Fitting a minibinder to a nitrite reductase small subunit

How can a small helical protein cover a surface where nonpolar side chains, charged groups and exposed backbone lie side by side? That is the problem posed by this site, built mostly from loops, on the small subunit of nitrite reductase (NAD(P)H) from Micrococcales. Every structure and binding effect described here comes from calculation, not measurement.

Target sequence: MATAVLERLISAPTDGAQGAWREICPLDELEPLWGEAALLHGAQIALVRLPDDRVLAVDHWDPRAQANVMARGIVGSAEGRTTLASPIYKQVYDLETGECVSEPGPPLTTYPVRVASGQVQVFL

Starting binder, 64 residues: QSFVEELIENFRDFFVLMLRENPNRSKREIVAWQLDVVSELLKAGRITEDEAEELREELRKLLQ

Predicted structure:
Amino acid sequence: MATAVLERLISAPTDGAQGAWREICPLDELEPLWGEAALLHGAQIALVRLPDDRVLAVDHWDPRAQANVMARGIVGSAEGRTTLASPIYKQVYDLETGECVSEPGPPLTTYPVRVASGQVQVFL
Amino acid sequence: QSFVEELIENFRDFFVLMLRENPNRSKREIVAWQLDVVSELLKAGRITEDEAEELREELRKLLQ
């Protein structure tokens, strides 16, 4: 199943000072190399499951296109890096670091991700 | 060229790349993915409703 945008409304503290591991979905709901977007605690996040079952998370916001589209990009590899190319302008980001490697520009924020007991969790 | 014409060109290029990189995906799946992108551009206020419909019409032509 292509996972729909998952929303989990988390009790919102007024200042948001503490991060926590947020449960998103079972790993089995993510299709490898087919990005999914999630809305967590006010942040829109692009999730990418790799063929080895690692999951990477970056901002869904594309700073060049100024729209939440990064989950719809092309996952690839270059020089040992796992990459994500924008679905609009094709600028390329390193998914591990968030660095834009194809042109000058701001990086994407990255988020810690783990898989625990078959559940994808993101720290934010 | 206009912003919408640039987007149409970019979406066509992306369609070709997606087909090449995802040989197990149908044209219909790729177009559905791109229609989501059009909807996000509209939601973000980067295109008008008329421009979104123009983009959707061009994307649907890729299925023909």

Each design makes one substitution in the reference, meaning the best binder so far, and is compared with it.

Problem: What does R46->M do in a loop of the binder?

Solution: Predicted affinity is far lower. Arginine rests against target Q66, whereas methionine only grazes target A65 and Y89. The lost fit probably matters, and a new hydrogen bond from binder N24 to target E31 does not compensate.

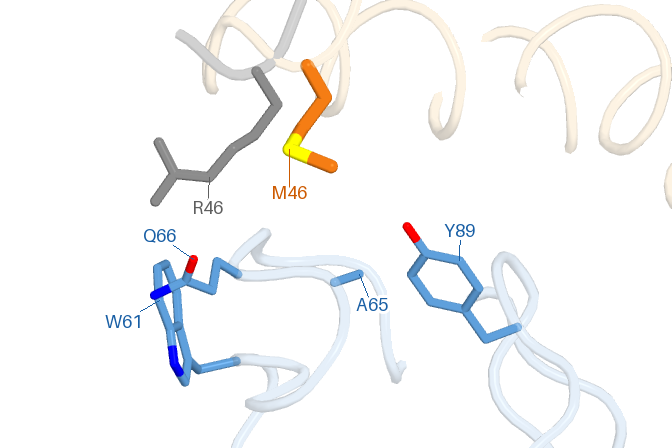
R46->M near target A65, Q66 and Y89, with the old side chain in gray, the new one in orange and target residues in blue. These views use one predicted model apiece and draw its polar contacts as dashes; the text goes by what most predictions agree on, which may be fewer bonds.

Problem: How does V37->Y in helix 2 fare?

Solution: It is strongly disfavored by the calculation. Valine nestles among target V69, R72, P87 and I88. Tyrosine cannot be placed reliably in the model, so crowding by its ring is only a plausible explanation.

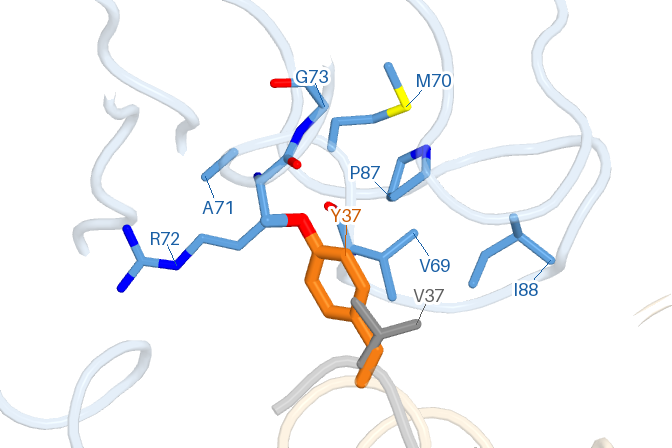
V37->Y with target V69, R72, P87 and I88.

Problem: What follows from A44->E in helix 2?

Solution: The predicted effect is negative. Both side chains lie against target A67, so the contacts do not explain the loss. Glutamate may give up some hydration without finding a charged partner.

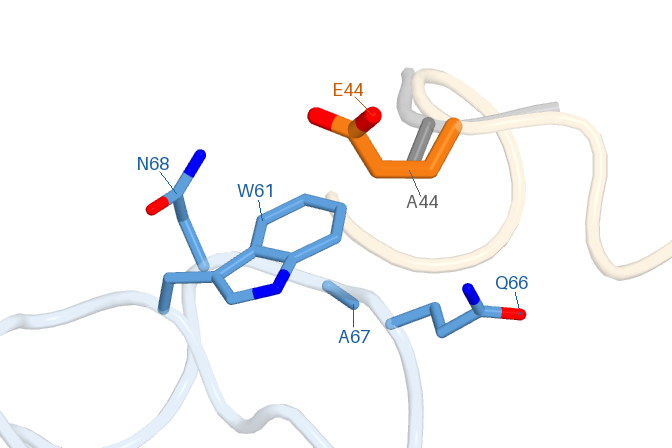
A44->E beside target Q66, A67 and N68.

Problem: What happens with L17->D in helix 1?

Solution: Predicted affinity increases, and this design becomes the reference. Leucine's nonpolar contact with target I74 gives way to a salt bridge with target K90, which loses its bridge to binder D13. Position 17 may be the better place from which to pair with that lysine.

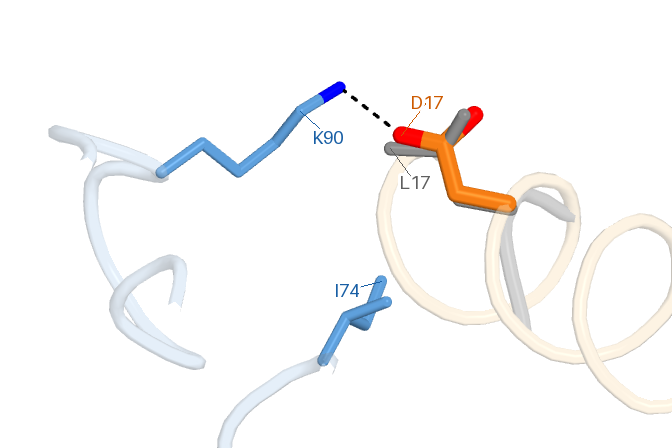
L17->D with target I74 and K90.

Problem: How does M18->R in helix 1 affect the complex?

Solution: It is predicted to destabilize the complex. Arginine keeps methionine's contacts with target W34 and I74 and adds hydrogen bonds to the backbone of target R72 and G73. Contacts shift elsewhere, however, and the bridge from binder D17 to target K90 disappears. That loss and the cost of partly burying a charge may outweigh the new bonds.

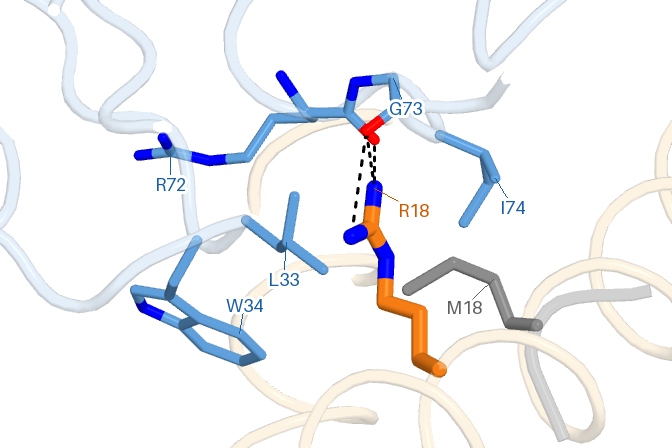
M18->R with target W34, R72, G73 and I74.

Problem: What is the effect of V37->I?

Solution: Predicted affinity decreases. Isoleucine still meets target R72 and P87 but loses valine's contacts with target V69 and I88. Even one extra carbon seems to alter how helix 2 sits.

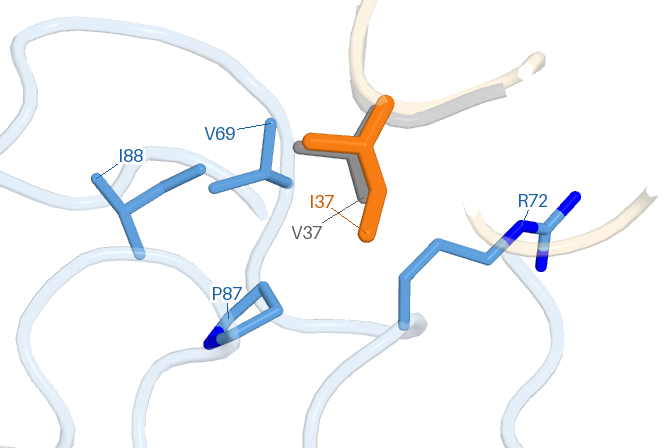
V37->I among target V69, R72, P87 and I88.

Problem: Where does D13->S in helix 1 lead?

Solution: Predicted affinity is about the same, so the reference keeps D13. Serine forms a hydrogen bond to target K90, which the aspartate now only brushes. With binder D17 already paired to that lysine, another partner may add little.

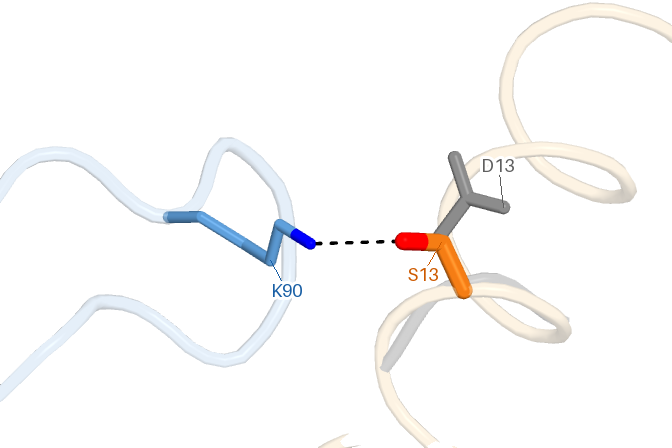
D13->S beside target K90.

Problem: How does the calculation treat F14->E in helix 1?

Solution: The substitution is disfavored. Phenylalanine covers target G73, I74 and P87, while glutamate retains I74 and forms a salt bridge with target K90. Binder D17 loses its own bridge, and binder N10 loses its hydrogen bond to the backbone of target I88. The new acid appears to compete for a lysine that is already paired.

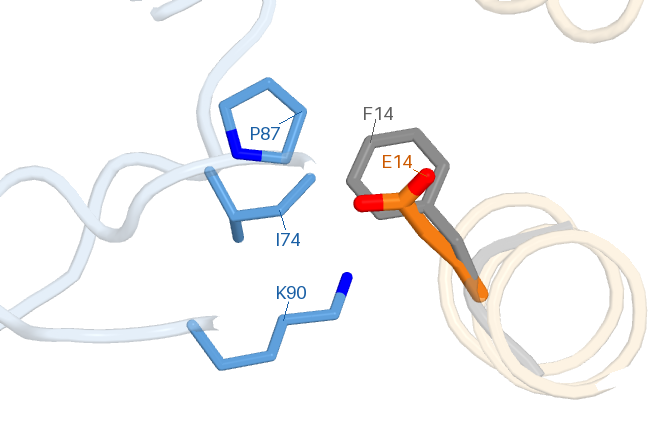
F14->E with target I74, P87 and K90, the old binder overlaid on the new pose.

Problem: What does N22->Y do in the loop after helix 1?

Solution: It is favored by the calculation and joins D17 in the reference. Asparagine scarcely reaches target W34. Tyrosine lies against target L33, W34 and I74 and hydrogen-bonds to the backbone of target L33 and V75. A ring tipped with a hydroxyl seems well matched to a nonpolar patch edged by exposed backbone.

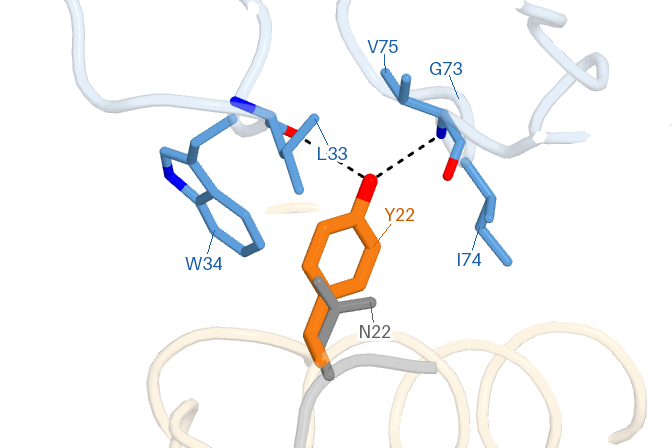
N22->Y with target L33, W34, I74 and V75.

Problem: What comes of F3->Y, early in helix 1?

Solution: The predicted effect is neutral, and F3 stays. Either ring merely skims target Y89, probably too far out on the rim for the hydroxyl to matter.

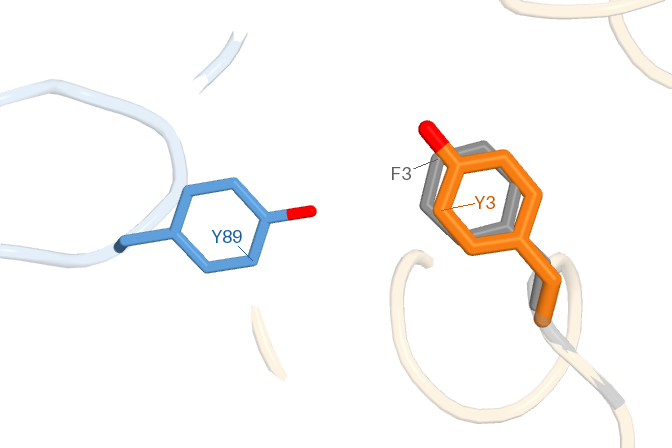
F3->Y near target Y89.

Problem: How does F14->Q compare with the reference?

Solution: Predicted affinity hardly changes, and F14 is retained. In this reference the ring touches target G73, I74, S86, P87 and K90, of which glutamine keeps only I74 and P87. Since a neutral amide is tolerated, the earlier penalty for glutamate probably reflects its charge more than the missing ring.

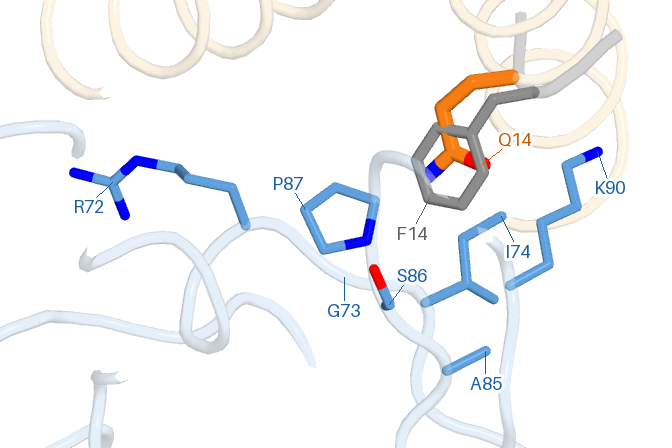
F14->Q with target G73, I74, S86, P87 and K90.

Problem: What happens with V37->F?

Solution: Predicted affinity decreases sharply. Phenylalanine contacts the same target residues as valine, so that alone explains nothing. Elsewhere, the salt bridge to target K90 shifts from binder D17 back to D13, suggesting that the bulky ring displaces the binder. All the larger residues tried at position 37 are disfavored, consistent with limited room.

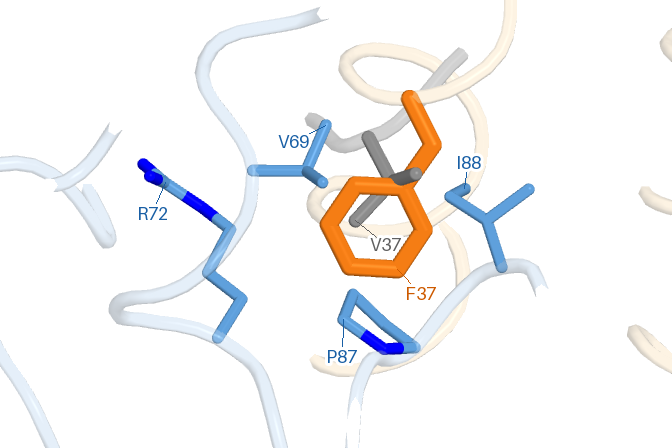
V37->F among target V69, R72, P87 and I88.

Problem: What is the result of Y22->F?

Solution: The predicted effect is strongly negative. Phenylalanine stays against target L33 and W34 but loses the backbone hydrogen bonds and the contact with target I74. Only the hydroxyl has been removed, which points to that group as the anchor for the ring.

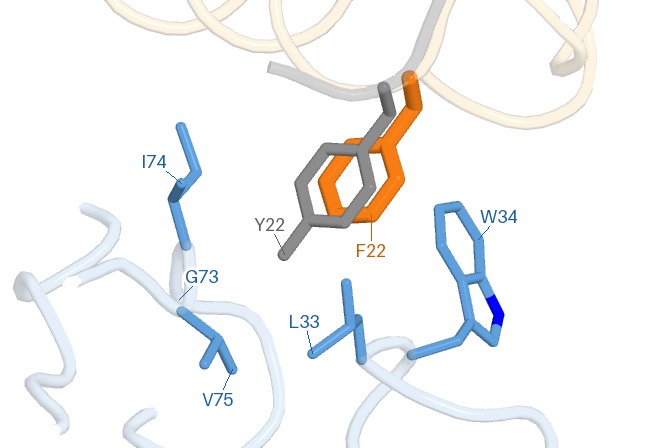
Y22->F with target L33, W34, I74 and V75.

Problem: How does E40->R in helix 2 turn out?

Solution: Predicted affinity is lower. Glutamate lies along target N68 and V69. Arginine keeps the V69 contact and hydrogen-bonds to target Q44, H60 and the N68 backbone, but it brings a positive charge close to target R72. Repulsion plausibly outweighs the added bonds.

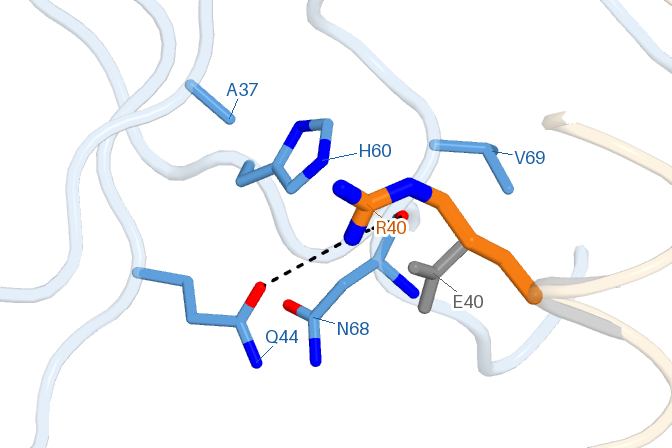
E40->R with target Q44, H60, N68 and V69.

Problem: What does E21->F do at the end of helix 1?

Solution: The calculation shows no clear preference, so E21 remains. Both side chains lean on target I74, and the ring finds no additional partner.

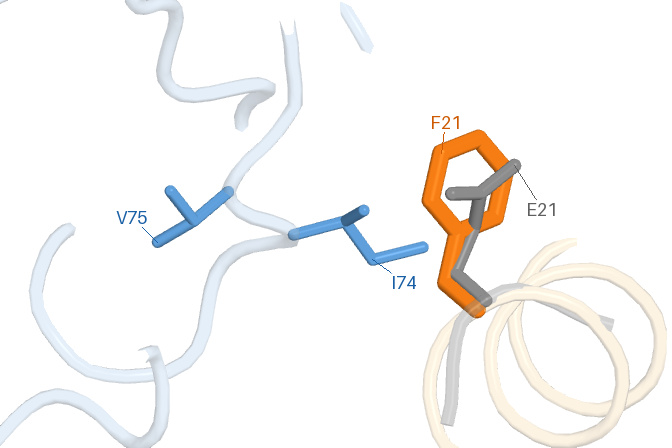
E21->F near target I74 and V75.

Problem: What follows from Y22->E?

Solution: It is predicted to destabilize the complex greatly. Glutamate makes only glancing contact with target L33 and W34 and loses tyrosine's backbone hydrogen bonds. Polarity alone seems insufficient, as a carboxylate offers neither a broad nonpolar face nor a hydrogen bond donor.

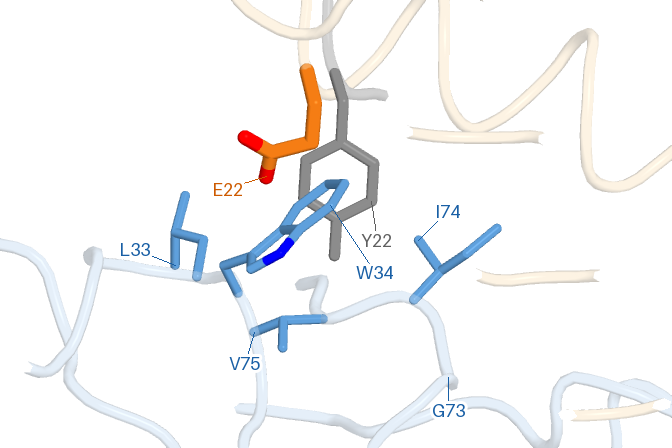
Y22->E with target L33, W34, I74 and V75.

Problem: How does W33->F in helix 2 fare?

Solution: Predicted affinity is higher, and the substitution is kept. Phenylalanine preserves tryptophan's contacts with target W34 and R72 while giving up target G35, and binder R46 loses a hydrogen bond to target Q66. These changes do not explain the gain, though the smaller ring may settle more easily.

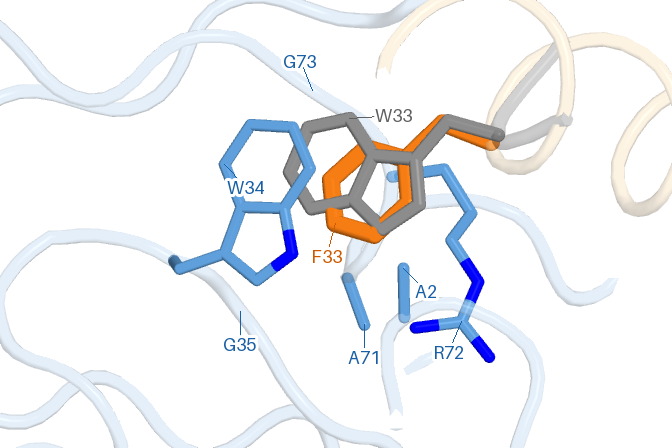
W33->F with target W34, G35 and R72.

The best design overall carries L17->D + N22->Y + W33->F, and its predicted affinity is far higher than that of the starting binder.

Final sequence: QSFVEELIENFRDFFVDMLREYPNRSKREIVAFQLDVVSELLKAGRITEDEAEELREELRKLLQ

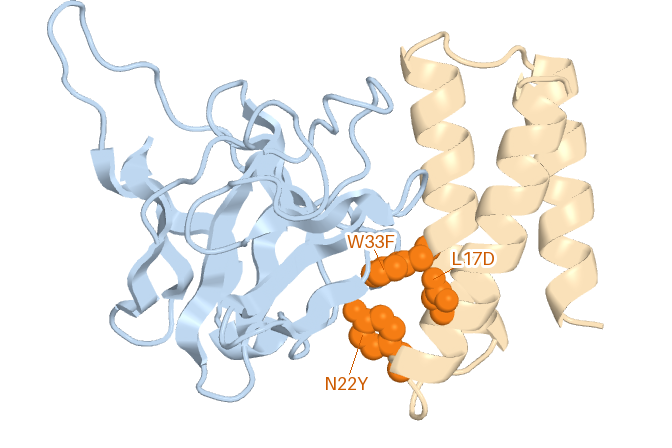
The final complex, with the target in pale blue, the binder in pale orange and the side chains from L17->D + N22->Y + W33->F as orange spheres.

What, then, does this target want from a binder? The predictions favor tyrosine at binder position 22, with its ring against target L33, W34 and I74 and its hydroxyl available to the backbone. They favor aspartate at 17 to pair with target K90, phenylalanine over tryptophan at 33, a compact valine at 37 and arginine at 46 beside target Q66. Uncharged side chains suit binder positions 14, 18 and 44. The modelled interface also retains salt bridges from binder R25 and D36 to target E31 and R72 respectively, along with contacts from binder N10 and L41 to target I88, although no substitution tests these positions.

The predictions argue against enlarging binder residue 37, removing the hydroxyl at 22, placing glutamate at 14, 22 or 44, or placing arginine at 18 or 40, even where new hydrogen bonds appear. Binder positions 3, 13 and 21 tolerate the substitutions tried, with little change in predicted affinity.